The target was an unannotated protein from an unclassified Lentimonas, possibly a single domain of it.

Target sequence: MISRGDMERRIDLSAAMTASLSFDWKAASLEGSDVFYVEIDDDGGGSNLQTIDAADINSAWARETIDLSGFAFGADMKIRFNGEMSGNGDFVYLDNIVIE

Starting antibody Fv, with heavy chain (HC) and light chain (LC) each numbered sequentially: VH: QVQLQQSGPELVRPGASVKMSCKASGYTLTDNVMHWVKQRPGQALEWIGMINPENGEATLNQKFRGKATLNVDKSSNTAYMQLSSLTSEDSAVYYCARNGLGRSYWGQGTTLTVSS VL: DIQMTQSPASLSASVGETVTITCRASENIRNSLTWYQQKQGKSPQLLVYNAFNLQEGVPSRFSGSGSGTQFSLKINSLQPEDFGGYFCQHKHSGKLTFGGGTKLEVK

A model of the two together, with the target as the first chain:
């Protein structure tokens, strides 16, 4: 559950040839300029993977899978979930976050 | 599989109103926002607006305020758009589209011809 | 309001050629840009989302690139079925914004 601020998870992909990020998500009551980003930082700066905003209302859990193979894999990579929301109520819920 | 089935072609006179439908299958309509889009022959797509099917709240492109009205019927899993005070400029193909994470599933389109 | 400027408006090419179509956003949209193919009389078909992710079932000769304000769709080794319309889309605060489109015609 994220409404404002970020959450990071450090990962070591230095031995991987391919990788994907999967997560369950649900959004409710997103409005106006509320926005939620999924980002990857490969030690050279962050890149955006996915944007969720008011056009992405989802009252049921859905699963998103993002192919990471376009990024240079290293030992100190980060996956970041970053919310720029009003902070009132829960706008984006995350569960079952898997990197494989 | 997600599918959006739109109502058939319409031929109407100027000044009339028309109501077209977009029936969702393979998902529950209230799971996502529904968009409506206009495309005149040989022209770019124009966003008409969107409706939040959970609460029925619509957001319209300013250009379409007073022209388009968006509704949903949860029991039939169907979205509707009504166009009023029709003119020849309203002759176009109209699409419904479900947007999810920058990926849209599009209906097949409804052709509207406004002819005197 | 974010504006999407797509170029070229039309493009002639032969089978086997490589072509590039561009979209420019009026402000930073990160990678929130989607490419569609639209054949005459048909609904749009998704090619690339999030600027670089190829939709399942789309041939690998299609690729997307860019971030921020400059984006490109590249088609390597054009096939006869690739001729038709192409457009980009951005989503912002619920609003959909479309590029003006590119008509790709056989030379």
């Amino acid at each position: 559950m994220i409404s404002r601020g970020d959450m990071e998870r450090r990962i070591d992909l230095s031995a991987a040839m391919t990788a994907s990020l999967s997560f369950d998500w649900k959004a409710a009551s997103l409005e106006g300029s509320d926005v939620f980003y999924v980002e990857i930082d490969d030690d050279g700066g962050g890149s955006n993977l996915q944007t969720i905003d008011a056009a992405d209302i989802n009252s049921a859990w859905a699963r998103e899978t993002i192919d990471l193979s376009g990024f240079a894999f290293g030992a100190d990579m980060k996956i970041r979930f970053n919310g720029e929301m009003s902070g009132n109520g829960d706008f984006v819920y995350l569960d079952n976050i898997v990197i494989e | 599989q997600v599918q959006l089935q739109q109502s058939g072609p319409e031929l109407v006179r100027p000044g009339a109103s028309v109501k077209m439908s977009c029936k969702a299958s393979g998902y529950t309509l209230t799971d996502n926002v529904m968009h409506w889009v206009k495309q005149r022959p040989g022209q770019a797509l124009e966003w008409i607006g969107m409706i939040n099917p959970e609460n029925g709240e619509a957001t319209l492109n300013q250009k379409f305020r007073g022209k388009a009205t968006l509704n949903v019927d949860k029991s039939s899993n169907t979205a509707y758009m009504q166009l009023s005070s029709l003119t020849s400029e309203d002759s176009a193909v109209y699409y419904c589209a479900r947007n999810g994470l920058g990926r849209s599933y599009w209906g097949q389109g409804t052709t509207l011809t406004v002819s005197s | 309001d974010i504006q999407m400027t797509q170029s070229p408006a039309s493009l002639s090419a032969s089978v086997g050629e490589t072509v590039t179509i561009t979209c420019r956003a009026s402000e930073n949209i990160r990678n929130s840009l989607t490419w569609y193919q639209q054949k005459q009389g048909k609904s749009p078909q998704l090619l690339v989302y999030n600027a670089f992710n190829l939709q399942e079932g789309v041939p690998s000769r299609f690729s997307g690139s860019g971030s921020g304000t400059q984006f490109s769709l590249k088609i390597n080794s054009l096939q006869p079925e690739d001729f038709g319309g192409y457009f980009c889309q951005h989503k912002h605060s619920g609003k959909l914004t479309f590029g003006g489109g590119t008509k790709l015609e056989v030379k």

All structures and effects on binding were predicted by computer, not measured.

## HC R103D

Relative to the starting design, HC R103D was predicted to bind about the same. The CDR-H3 arginine had formed a salt bridge with target E64, while aspartate made no lasting contact. That bridge apparently contributed little here, and the starting design remained the running best.

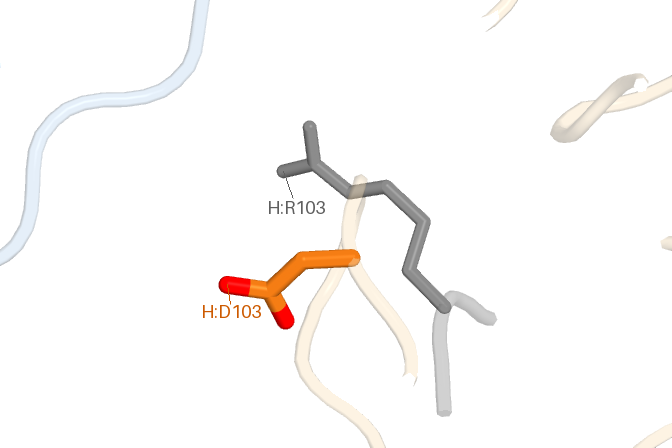
HC R103D with the old binder laid onto the new pose, old side chain gray and new orange; target residues, blue in these close-ups, are too distant to appear. In every panel, a dashed line is a polar contact in that particular model; a bond that most other predictions lack is treated as absent in the text.

## LC R30N

The LC R30N form was predicted to grip the target far less tightly and was dropped. In CDR-L1, arginine had lain against target Y37 and N48, hydrogen-bonded to N48 and formed a salt bridge with E39. With asparagine, no reliable pose emerged, possibly because it lacks both the reach and the charge.

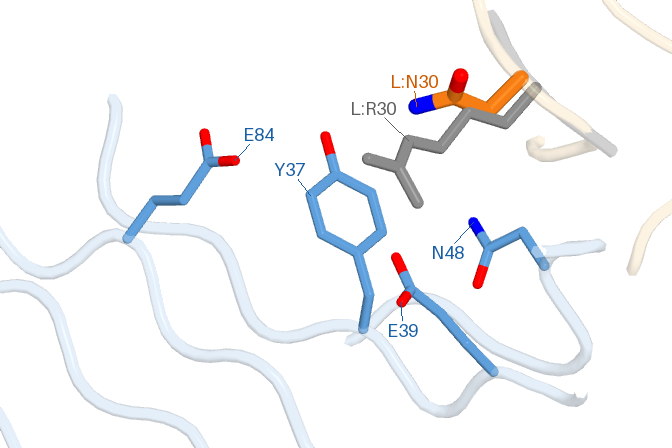
LC R30N with target Y37, E39, N48 and E84.

## LC S32V

The LC S32V variant showed better predicted binding and became the running best. This CDR-L1 serine had only grazed target T51. Valine rested against it, and LC K91 gained packing there too. A small, branched hydrophobic side chain probably suited the threonine's methyl group better than a hydroxyl did.

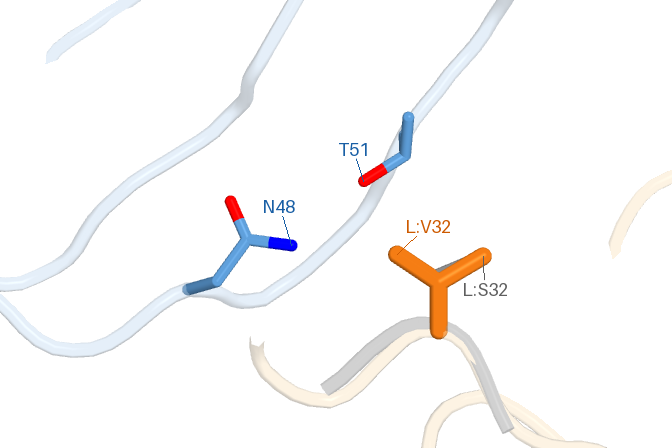
LC S32V with target N48 and T51.

## LC N53S

With LC N53S, predicted affinity stayed about where it was, so the running best stood. The CDR-L2 asparagine had brushed target L49, I66 and D67, and the shorter serine gave up those touches, which seemed to matter little.

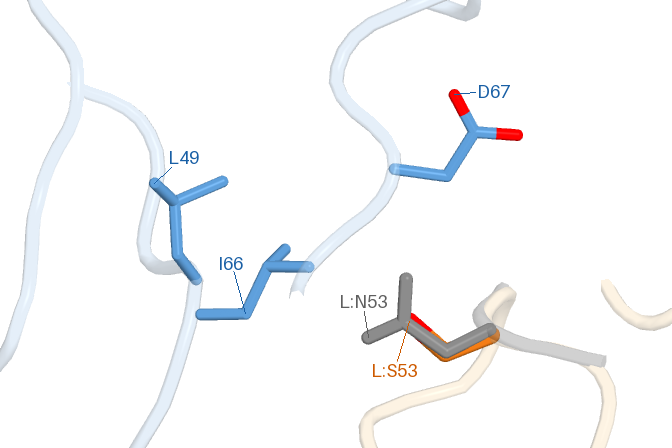
LC N53S with target L49, I66 and D67.

## LC L96I

For modelled binding, LC L96I was roughly neutral and was not kept. Both isomers just skimmed target A55 from CDR-L3. Elsewhere, LC K91 gained packing against target D53, while HC N32 lost a hydrogen bond to the backbone of target I57.

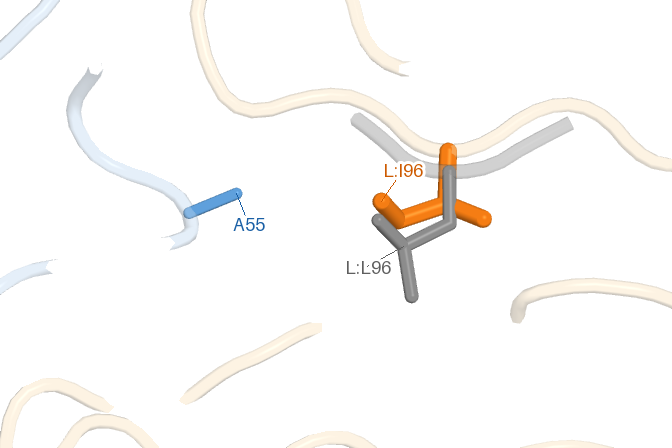
LC L96I with target A55.

## HC V33L

Relative to the running best, HC V33L was predicted to bind far worse and was discarded. The CDR-H1 valine had sat against target A55, in a short helix, and shared a backbone hydrogen bond with target I57. Leucine yielded no trustworthy pose, suggesting too little room for a longer side chain.

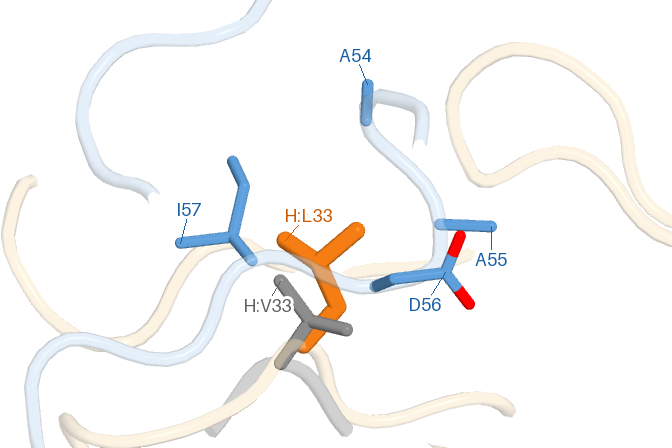
HC V33L laid onto the earlier design's pose, with target A54, A55, D56 and I57.

## HC T30D

The HC T30D form held the target less tightly in the prediction and was set aside. The CDR-H1 threonine's backbone had hydrogen-bonded to target S59, but aspartate made no persistent contact. HC D31 and N32 also lost hydrogen bonds to the target backbone, though D31 found another bond to S59. Extra negative charge beside HC D31 may have unsettled the loop.

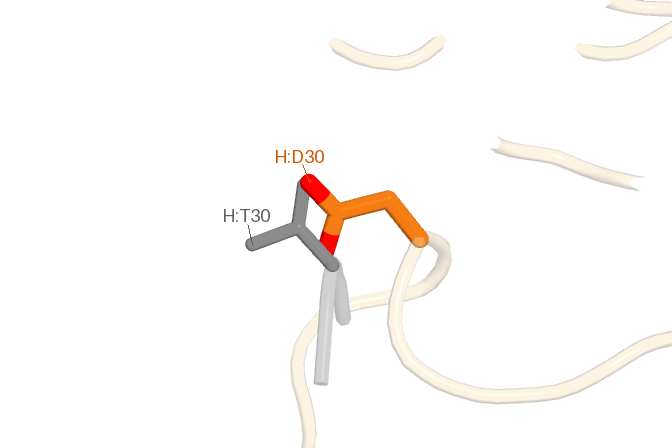
HC T30D, with no target residue near enough to draw.

## HC G100I

The HC G100I variant showed stronger computed binding and became the running best. Neither residue held a contact with the target, but their CDR-H3 neighbors gained some. HC L101 made a backbone hydrogen bond to target D56 and packed against E64, and HC R103 regained its bridge to E64, while CDR-H1 lost contacts with target S59 and A60. Replacing flexible glycine may have steadied CDR-H3.

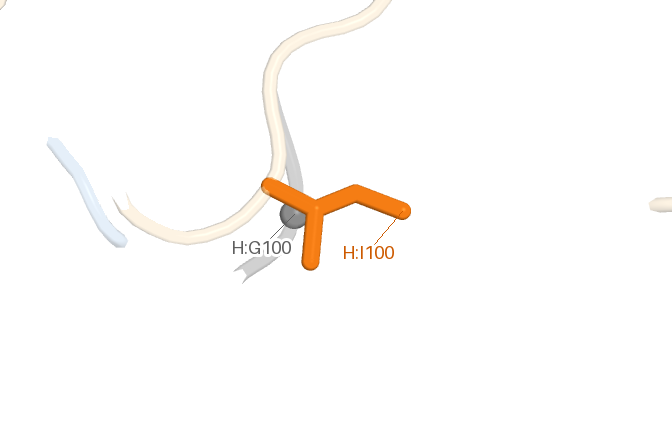
HC G100I, with no target residue within drawing distance.

## HC L101G

With HC L101G, predicted affinity fell, and leucine stayed. It had nestled among target W25, Q50, I52, D56 and E64. Glycine kept only the backbone hydrogen bond to D56, probably leaving the hydrophobic surface of W25 and I52 uncovered.

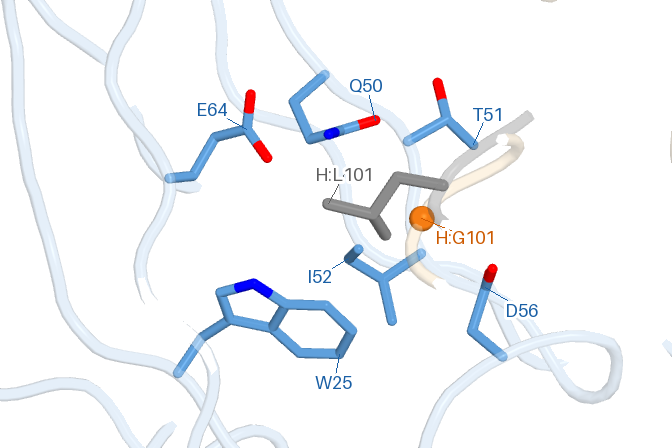
HC L101G with target W25, Q50, T51, I52, D56 and E64.

## LC S93L

As far as predicted binding went, LC S93L was about neutral and was not adopted. Leucine preserved this CDR-L3 position's backbone hydrogen bond to target D53 and added packing there, while HC L101 lost its hydrogen bond to target D56. A charged aspartate probably offered little reward for added hydrophobic bulk.

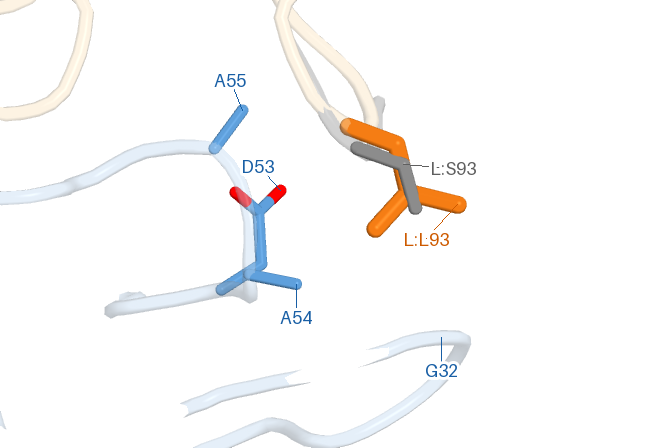
LC S93L with target G32, D53, A54 and A55.

## HC L101W

Compared with the running best, HC L101W was expected to bind far worse and was rejected. Tryptophan still lay against target W25, I52 and D56, but lost leucine's contacts with Q50 and E64 and the backbone hydrogen bond to D56. The broad, rigid ring probably could not settle where leucine had.

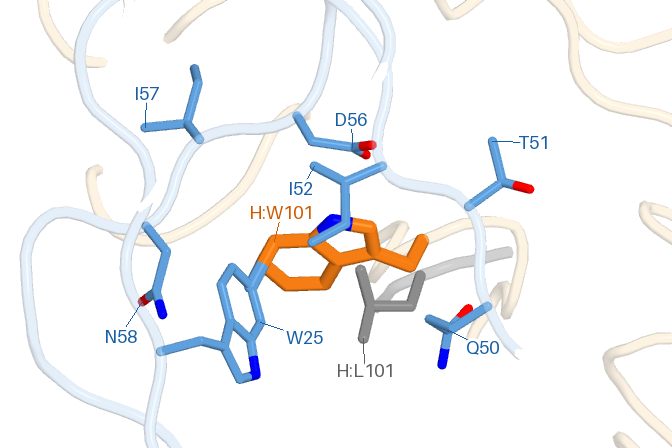
HC L101W with target W25, Q50, T51, I52, D56, I57 and N58.

## LC R30V

The LC R30V form had a weaker modelled grip, so arginine was retained. Valine touched target N48, Q50 and T51, but gave up the packing against Y37, the hydrogen bond to N48 and the salt bridge with E39. Both replacements here were short and uncharged, suggesting a need for length and positive charge.

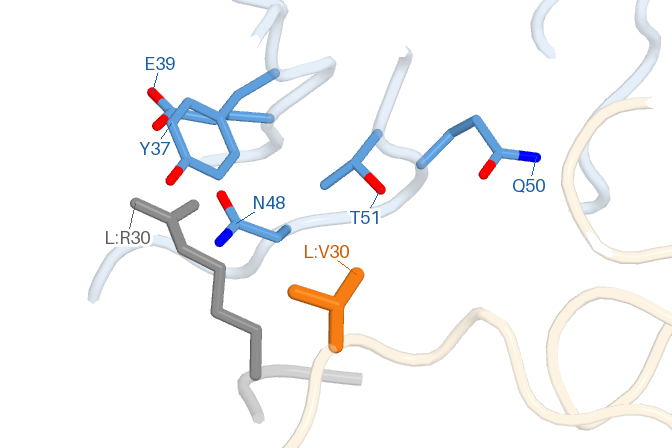
LC R30V with target Y37, E39, N48, Q50 and T51.

## HC L101F

The HC L101F variant showed much poorer predicted binding and went no further. Phenylalanine kept leucine's contacts with target W25, Q50, I52 and E64 and the backbone hydrogen bond, losing only the packing against D56. That hardly explains so large a drop, although both aromatics fared worse than glycine, hinting that a misfitting ring cost more than an empty space.

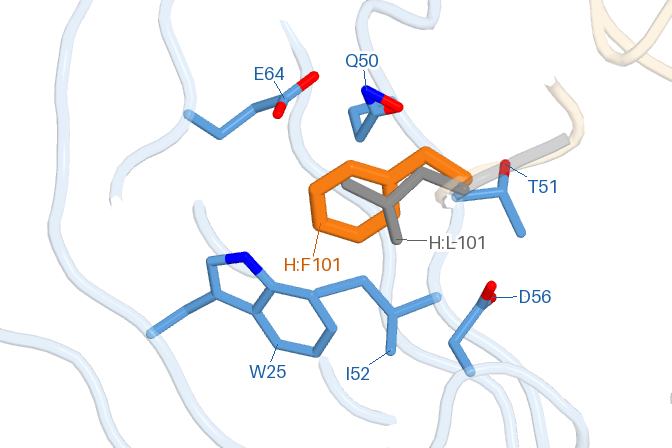
HC L101F with target W25, Q50, T51, I52, D56 and E64.

## LC N31K

With LC N31K, computed affinity dropped, and the running best was unchanged. The CDR-L1 asparagine had hydrogen-bonded to target N48 and to the backbone at N48 and L49. Lysine merely leaned on N48. A short amide, able to donate and accept hydrogen bonds, seemed better matched to this strand.

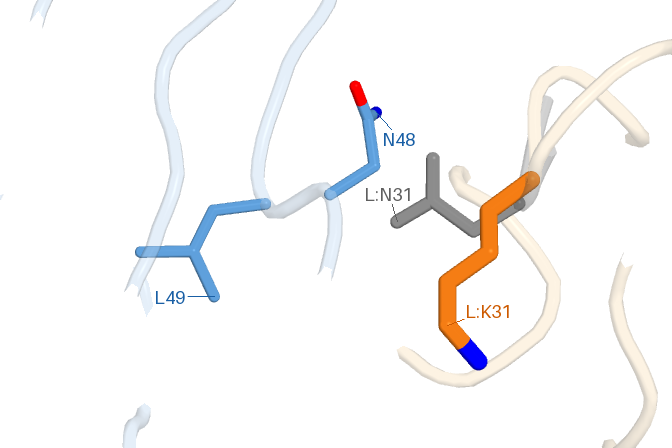
LC N31K with target N48 and L49.

## LC L96F

For predicted binding, LC L96F was beneficial, and it became the running best. Neither residue now contacted the target consistently. However, HC V33 gained packing against target D56, HC M50 reached target A54, and HC T30 recovered its bond to target S59. This position usually lies between the two chains, so the ring may have adjusted how they presented their loops.

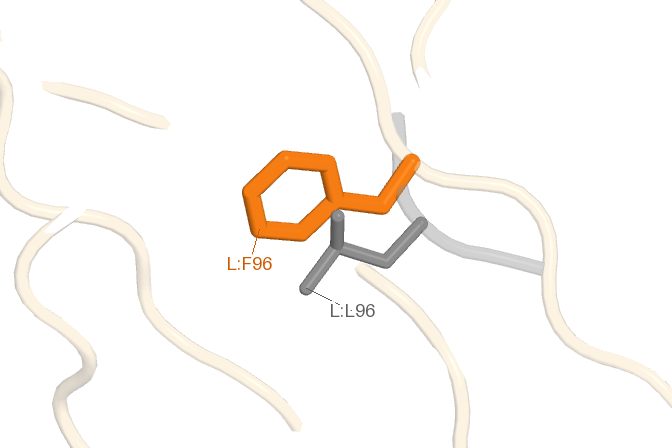
LC L96F, with no target residue close enough to show.

## HC N52Y

Against the running best, HC N52Y was predicted to bind about equally and was left out. Both asparagine and tyrosine rested on target I57 from CDR-H2. Gains elsewhere, including a hydrogen bond from HC H35 to the backbone of target A55, may have been offset by packing lost at HC V33, HC E54 and LC K91.

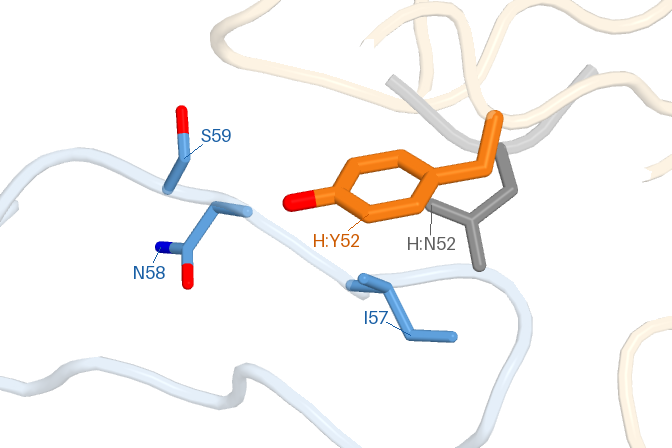
HC N52Y with target I57, N58 and S59.

## What the predictions favored

The best design combined LC S32V, HC G100I and LC L96F, and was predicted to bind far better than the start, with a confidently modelled interface.

Final sequences: VH: QVQLQQSGPELVRPGASVKMSCKASGYTLTDNVMHWVKQRPGQALEWIGMINPENGEATLNQKFRGKATLNVDKSSNTAYMQLSSLTSEDSAVYYCARNILGRSYWGQGTTLTVSS VL: DIQMTQSPASLSASVGETVTITCRASENIRNVLTWYQQKQGKSPQLLVYNAFNLQEGVPSRFSGSGSGTQFSLKINSLQPEDFGGYFCQHKHSGKFTFGGGTKLEVK

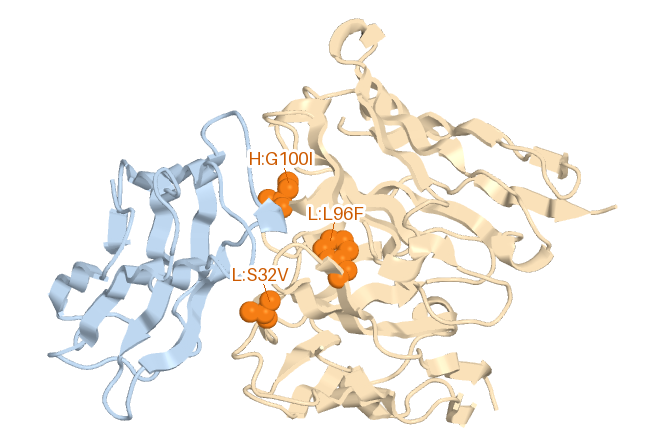
The final complex, with the target pale blue, the binder pale orange and the substituted side chains as orange spheres.

The predictions favored a binder that followed the target from N48 to S59. Along the strand, they favored arginine at LC 30 for target Y37 and E39, a hydrogen-bonding amide at LC 31 for N48, and valine at LC 32 for T51. Around the helix, they favored compact valine at HC 33 against target A55, and leucine at HC 101 against W25 and I52. LC K91 formed salt bridges with target D53 and D56, though it was never varied.

Isoleucine at HC 100 and phenylalanine at LC 96 appeared to help indirectly, while HC 52, HC 103, LC 53 and LC 93 tolerated the substitutions tried. The predictions argued against aromatics or glycine at HC 101, a longer side chain at HC 33, short neutral residues at LC 30, lysine at LC 31 and aspartate at HC 30.